# Designing a nanobody against an EthD domain-containing protein

The target is an EthD domain-containing protein from Pseudomonadota.

Target sequence: MYFIVSYRRAPGMRFDSRYYVEQHIPLVEKTWKPFGLDYIDAFFPSREDSDVIVVAMCRFKDRAALDAALAAEETAIIMADIEKYTDGEPDRHVTEVFQLSR

Starting nanobody, numbered sequentially along the chain: QVQLQESGGGLVQPGGSLRLSCAASGSISSFYWVGWYRQPPGKQREWVATIFSDGKPGYADSVKGRFAISRDNAKNTVYLQMNDLKPEDTAVYYCNAMSDSGGSWGQGTQVTVSS

Structure prediction before any mutation:
């Protein structure tokens, strides 16, 4: 199961990518590891003129782990940290992996 | 996607109280969380409070002890009780929710605390 968070560019939007990678993602890992988070991958576009800033994919071991993490009051620690790196709005998605048979 | 509608904003004097409401188009008992953000004039949007599916709240430091978030699952509504209001609480307040269908935002309600 993946919890996906993305940020898109907007006029005048601030996004501190160094803080995000060095401070925010480690905080998320620490907070959600007890709830069955496996890992977080952050994807930055290869072009600077992209309308996407970053896509983070948070891998959870199963649906129950993802549900527990999102529902937990400890997640407030993560919410409080967002303003330290951005004034932008994250897009958030709960997703499943779909694999085509080849 | 869940639709959210804020109400209850207005003009209040310092030390006064307001209660904001966020009505959802879907059943809030199945949401991961429902919360409030605010955007003061000329400033970035900031987190205020969230109520999680287990009923436990989280608050930003700036509002702890003054604001209380609650929910009424039967009415699909989340409330933000704001007490001891200060001029720095002046902002547009937005409701935000996370469900299995993703994140949703309301259109905002203005709160003005005039000294």
């Amino acid at each position: 199961m993946y919890f996906i968070v993305s940020y898109r560019r907007a006029p005048g939007m601030r996004f501190d990518s160094r803080y995000y990678v060095e401070q925010h993602i480690p905080l998320v890992e620490k907070t959600w590891k007890p709830f069955g988070l496996d890992y977080i991958d952050a994807f930055f576009p290869s072009r600077e003129d992209s309308d996407v800033i970053v896509v983070a994919m948070c891998r959870f071991k199963d649906r129950a782990a993802l549900d527990a993490a999102l529902a937990a009051e400890e997640t407030a620690i993560i919410m409080a940290d967002i303003e330290k790196y951005t004034d932008g709005e994250p897009d958030r998605h709960v997703t499943e992996v779909f694999q085509l048979s080849r | 996607q869940v639709q959210l509608q804020e109400s209850g904003g207005g003009l209040v004097q310092p030390g006064g109280s307001l209660r904001l409401s966020c009505a959802a188009s879907g059943s809030i008992s199945s949401f991961y969380w429902v919360g409030w953000y605010r955007q003061p004039p000329g400033k970035q949007r900031e987190w205020v409070a969230t109520i999680f599916s287990d009923g436990k709240p989280g608050y930003a430091d700036s509002v702890k002890g003054r604001f209380a978030i609650s929910r009424d699952n039967a009415k699909n509504t989340v409330y933000l009780q704001m007490n001891d209001l200060k001029p720095e609480d002046t902002a547009v307040y937005y409701c935000n929710a996370m469900s299995d269908s993703g994140g949703s935002w309301g259109q905002g309600t203005q709160v003005t605390v005039s000294s």

All structures and binding changes here are computed predictions, not laboratory measurements.

## 1. F52→L

Problem: Binder F52, in CDR2, lies against target A71, A72, E73, T75, A76 and M79. Can leucine do the same job?

Solution: Predicted affinity is far lower, and no reliable binding pose emerges. Leucine is hydrophobic too, but probably cannot cover this largely helical patch as a flat ring does.

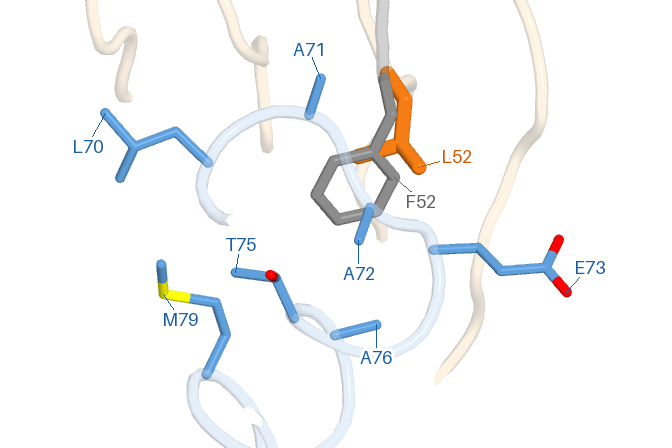
Binder F52→L beside target A71, E73, A76 and M79, with the old side chain gray, the new one orange and target residues blue. The close-ups each come from a single predicted structure, whose polar contacts are dashed; some don't hold up in repeat predictions, and the text doesn't count them.

## 2. M98→R

Problem: In CDR3, binder M98 rests on target F3 and R92, both in strands. What does arginine do here?

Solution: Computed binding goes down sharply, leaving the complex uncertain. A positive charge likely fits poorly between an aromatic ring and the target's own arginine.

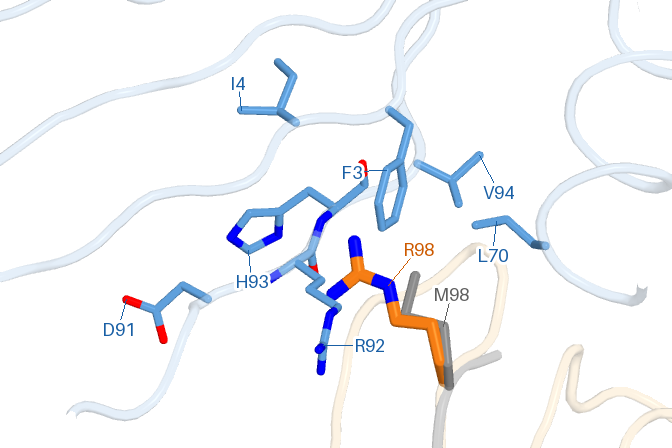
Binder M98→R, overlaid on the earlier pose near target F3 and R92.

## 3. F52→M

Problem: Methionine is longer and more flexible than leucine. Can it replace binder F52 along the target's A71 to M79 stretch?

Solution: Predicted binding is greatly reduced, with no dependable placement of the nanobody. A flexible chain seems a poor substitute for a broad, rigid face.

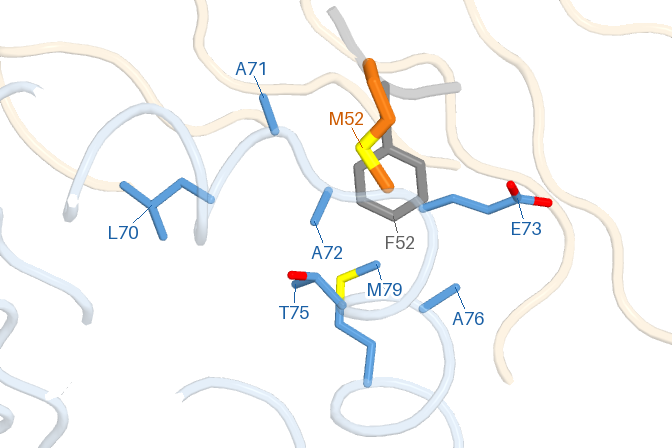
Binder F52→M near target A71, T75, A76 and M79.

## 4. F52→V

Problem: How does compact, branched valine fare on the same target patch that binder F52 covers?

Solution: Again predicted affinity is much lower and the pose unresolved. Together, the three substitutions suggest that the ring's size and shape matter beyond simple hydrophobicity. F52 stays.

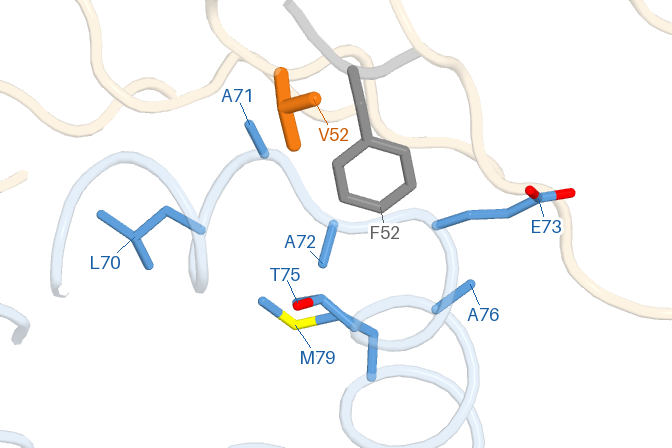
Binder F52→V near target A71, T75, A76 and M79.

## 5. S53→N

Problem: Binder S53, in CDR2, only grazes target A71. What follows from the larger, still polar asparagine?

Solution: Predicted binding is essentially unchanged, and serine stays. N53 also just brushes A71, so this position probably contributes little. Elsewhere, binder W33 gains contact with target L70, and binder W105 meets target E89 while binder R45 loses its packing there.

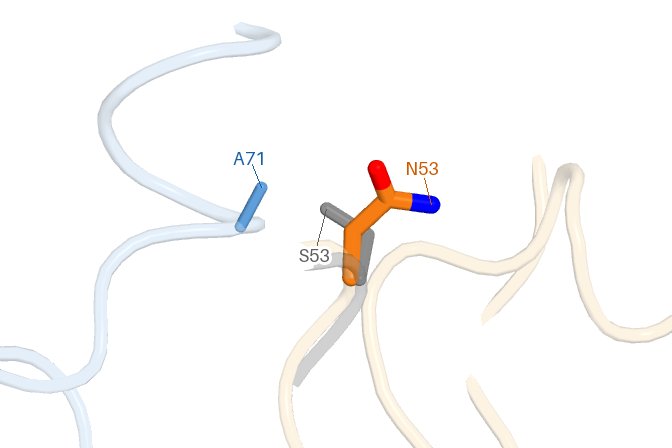
Binder S53→N beside target A71.

## 6. Y32→D

Problem: Binder Y32, in CDR1, hydrogen-bonds to target D67 and sits against D67, L70 and V94. Is aspartate a workable replacement?

Solution: Computed binding goes down steeply, and no credible pose remains. Aspartate removes the ring and brings a negative charge near D67, and either could explain the loss.

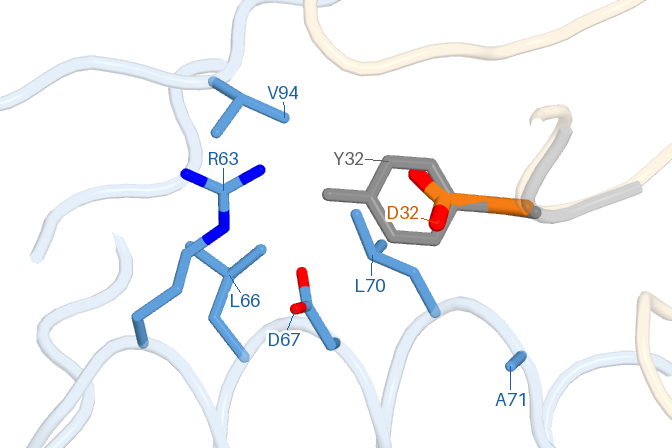
Binder Y32→D, overlaid on the earlier pose near target D67, L70 and V94.

## 7. G58→L

Problem: Binder G58, in CDR2, has no side chain and makes only faint contact with target A76. What happens with leucine?

Solution: Predicted affinity is far lower, and the nanobody cannot be placed with confidence. Leucine may reach too far for the space beside the target helix.

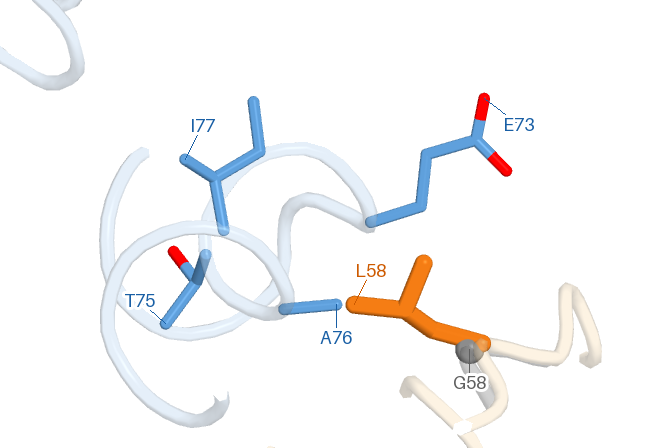
Binder G58→L, overlaid on the earlier pose near target E73, T75, A76 and I77.

## 8. G58→V

Problem: Valine is a carbon shorter than leucine and branches closer to the backbone. How does it do in place of binder G58, at the edge of target A76?

Solution: Predicted binding is improved, and this design becomes the running best. V58 nestles against A76, apparently filling a gap too small for leucine. Binder K56 also gains a salt bridge to target E73, binder N96 a hydrogen bond to target R92, and binder W105 contact with target E89.

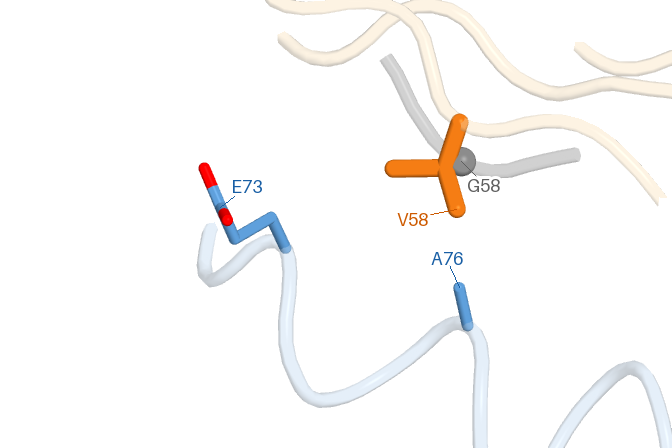
Binder G58→V with target E73 and A76.

## 9. T50→S

Problem: In the running best, CDR2 residue T50 leans on target M79. Serine keeps the hydroxyl and drops the methyl group. Does that matter?

Solution: Computed binding goes down, so threonine stays. S50 hardly reaches M79, and binder W47 loses its contact with that residue, although binder Q44 gains one with target D87. The methyl probably helps complete a nonpolar seat for the methionine.

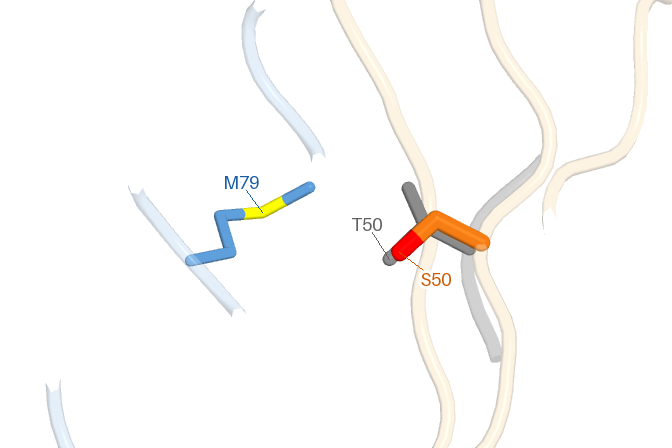
Binder T50→S beside target M79.

## 10. Y32→W

Problem: Binder Y32 now contacts target D67, L70 and A71, still hydrogen-bonding to D67. Can the larger aromatic tryptophan take over?

Solution: Predicted binding is greatly reduced, without a trustworthy pose. Aromatic character alone seems insufficient: tryptophan is bulkier and lacks tyrosine's hydroxyl.

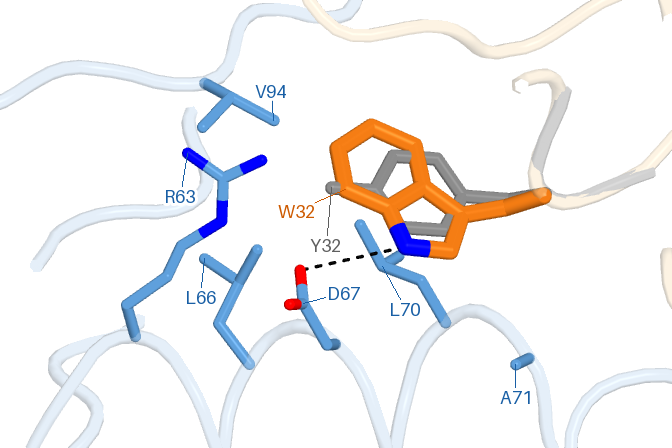
Binder Y32→W near target R63, D67, L70 and A71.

## 11. G103→I

Problem: Binder G103, in CDR3, forms a backbone-to-backbone hydrogen bond with target R92. What is the effect of giving it an isoleucine side chain?

Solution: Predicted affinity is much lower, and the binding arrangement becomes uncertain. Although the bond uses only main-chain atoms, it may depend on a close approach or backbone shape that glycine allows and isoleucine does not.

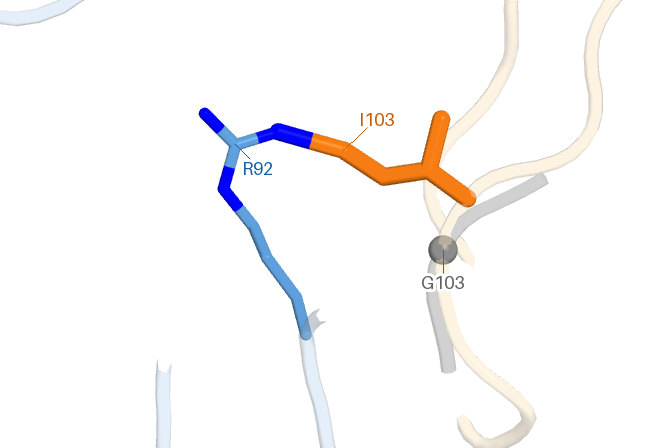
Binder G103→I next to target R92.

## 12. W33→F

Problem: Binder W33, in CDR1, touches both target M79 and R92. What changes with the smaller ring of phenylalanine?

Solution: Computed binding stays about level, and the running best keeps tryptophan. F33 retains M79 but loses R92, suggesting that the latter contact is dispensable at this position.

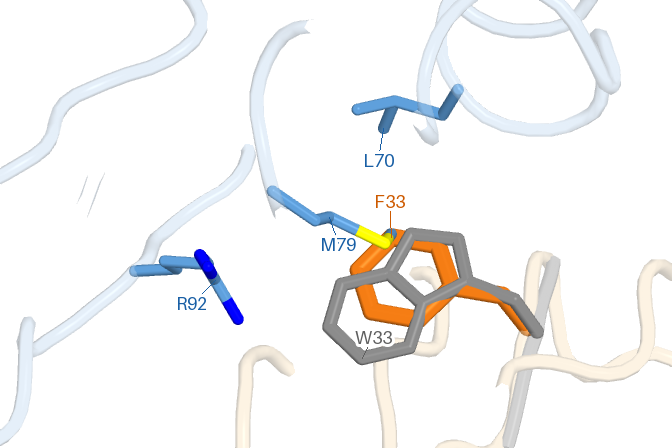
Binder W33→F with target L70, M79 and R92.

## 13. M98→P

Problem: Proline is uncharged and largely nonpolar. Can it stand in for binder M98 against target F3 and R92?

Solution: Predicted binding is severely reduced, and no convincing pose is found. Proline lacks methionine's reach and may distort CDR3. With the arginine result, this points to a need for a long, uncharged side chain.

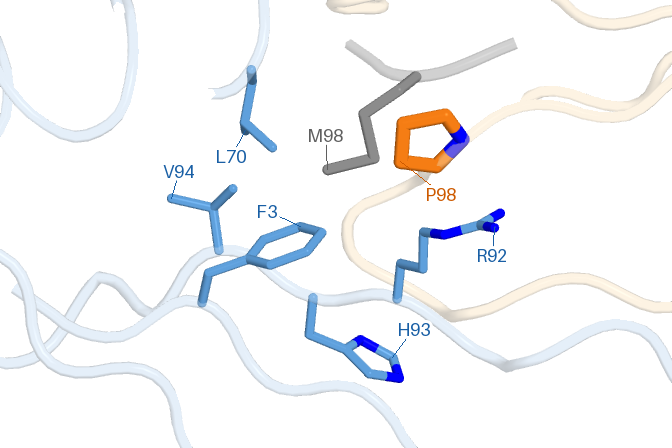
Binder M98→P near target F3, R92 and V94.

## 14. T50→L

Problem: What if binder T50, resting on target M79, becomes the larger and more hydrophobic leucine?

Solution: Predicted affinity is lower, and T50 is retained. L50 reaches both target A76 and M79, and binder Q44 gains contact with target D87, but binder W47 and F52 both lose M79. Leucine seems to crowd out its neighbours where serine offers too little.

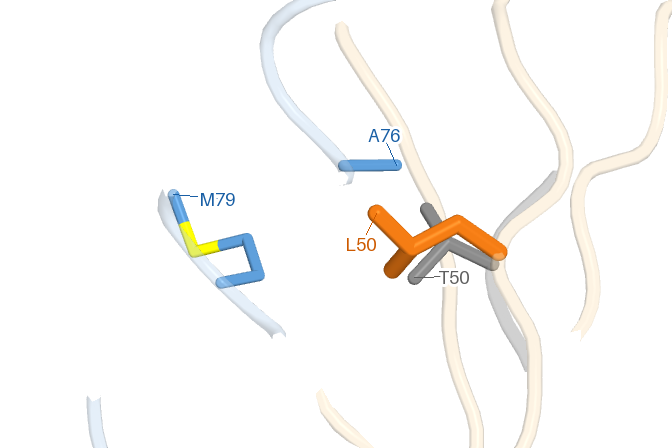
Binder T50→L with target A76 and M79.

## 15. Y32→D

Problem: Binder Y32 hydrogen-bonds to target D67 and lies against L70 and A71. Does aspartate behave differently now that the binder carries V58?

Solution: Once more, computed binding goes down sharply and the pose is unreliable. The gain at position 58 apparently cannot offset losing tyrosine's fit against this helix.

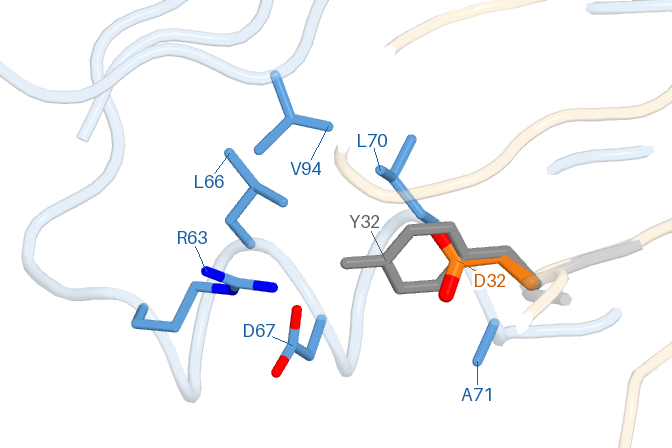
Binder Y32→D, overlaid on the earlier pose near target D67, L70 and A71.

## 16. G102→S

Problem: Binder G102, in CDR3, only skims target R92 and H93. What does a small polar serine change?

Solution: Predicted affinity is much higher, and S102 joins V58 in the running best. The serine itself still makes little contact, and the new interactions lie elsewhere. Binder S101 forms a backbone-to-backbone hydrogen bond with target V94, and binder Y32 gains a hydrogen bond to target R63. Binder D100 trades its salt bridge with R63 for a backbone hydrogen bond. Being less flexible than glycine, serine may settle the loop into a shape that pairs better with the target strand.

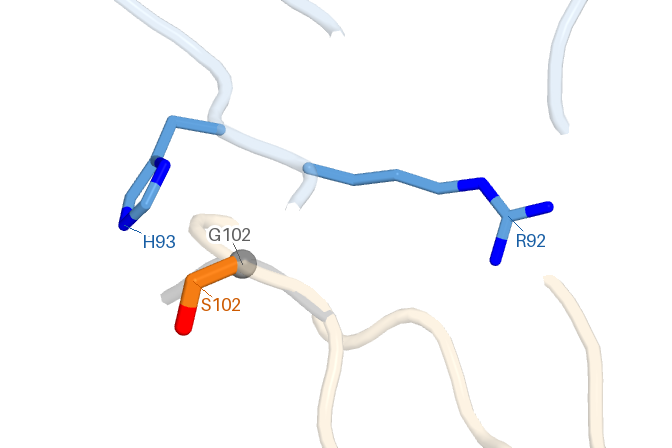
Binder G102→S beside target R92 and H93.

## 17. N96→T

Problem: Binder N96, at the base of CDR3, hydrogen-bonds to target R92. How does the shorter, branched threonine compare?

Solution: Predicted binding is improved, and T96 is carried forward. It gives up the hydrogen bond and scarcely meets R92, while binder framework residue Y37 gains a hydrogen bond to the backbone of target M79. A small repositioning may be responsible, though the contacts do not fully explain the gain.

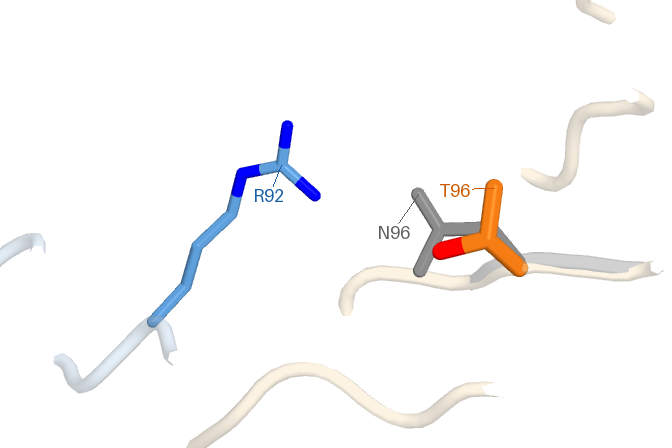
Binder N96→T beside target R92.

## What this target wants

The best design overall combines G58→V, G102→S and N96→T. Its modelled interface is confident, and its predicted affinity is far higher than that of the starting nanobody.

Final sequence: QVQLQESGGGLVQPGGSLRLSCAASGSISSFYWVGWYRQPPGKQREWVATIFSDGKPVYADSVKGRFAISRDNAKNTVYLQMNDLKPEDTAVYYCTAMSDSSGSWGQGTQVTVSS

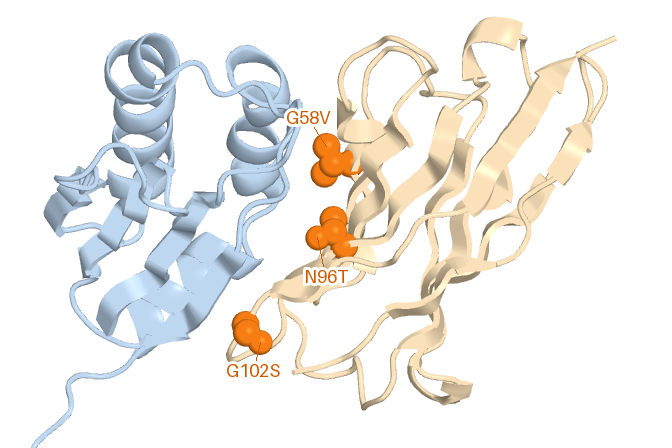
The final complex, with the target pale blue, the binder pale orange and the side chains that differ from the start as orange spheres.

On the target's helices, the predictions favor specific aromatic residues: binder Y32 against target R63, D67, L70 and A71, and binder F52 along target A71 to M79. Binder position 33 accepts either tryptophan or phenylalanine beside target M79. Nearby, small branched side chains do best, with binder T50 on target M79 and binder V58 on target A76.

On the target's strands, they favor the long, uncharged binder M98 against target F3 and R92, with threonine at 96, serine at 102 and glycine at 103. In this arrangement the backbones of binder S101 and G103 bond to target V94 and R92.

Other modelled contacts are untested by substitution. They include salt bridges from binder R45 and K56 to target E89 and E73, binder W47 on target A76, M79 and A80, and binder W105 on target E89 and P90.

The predictions argue against aliphatic replacements at binder position 52, aspartate or tryptophan at 32, arginine or proline at 98, serine at 50, and side chains as large as leucine or isoleucine at 50, 58 and 103.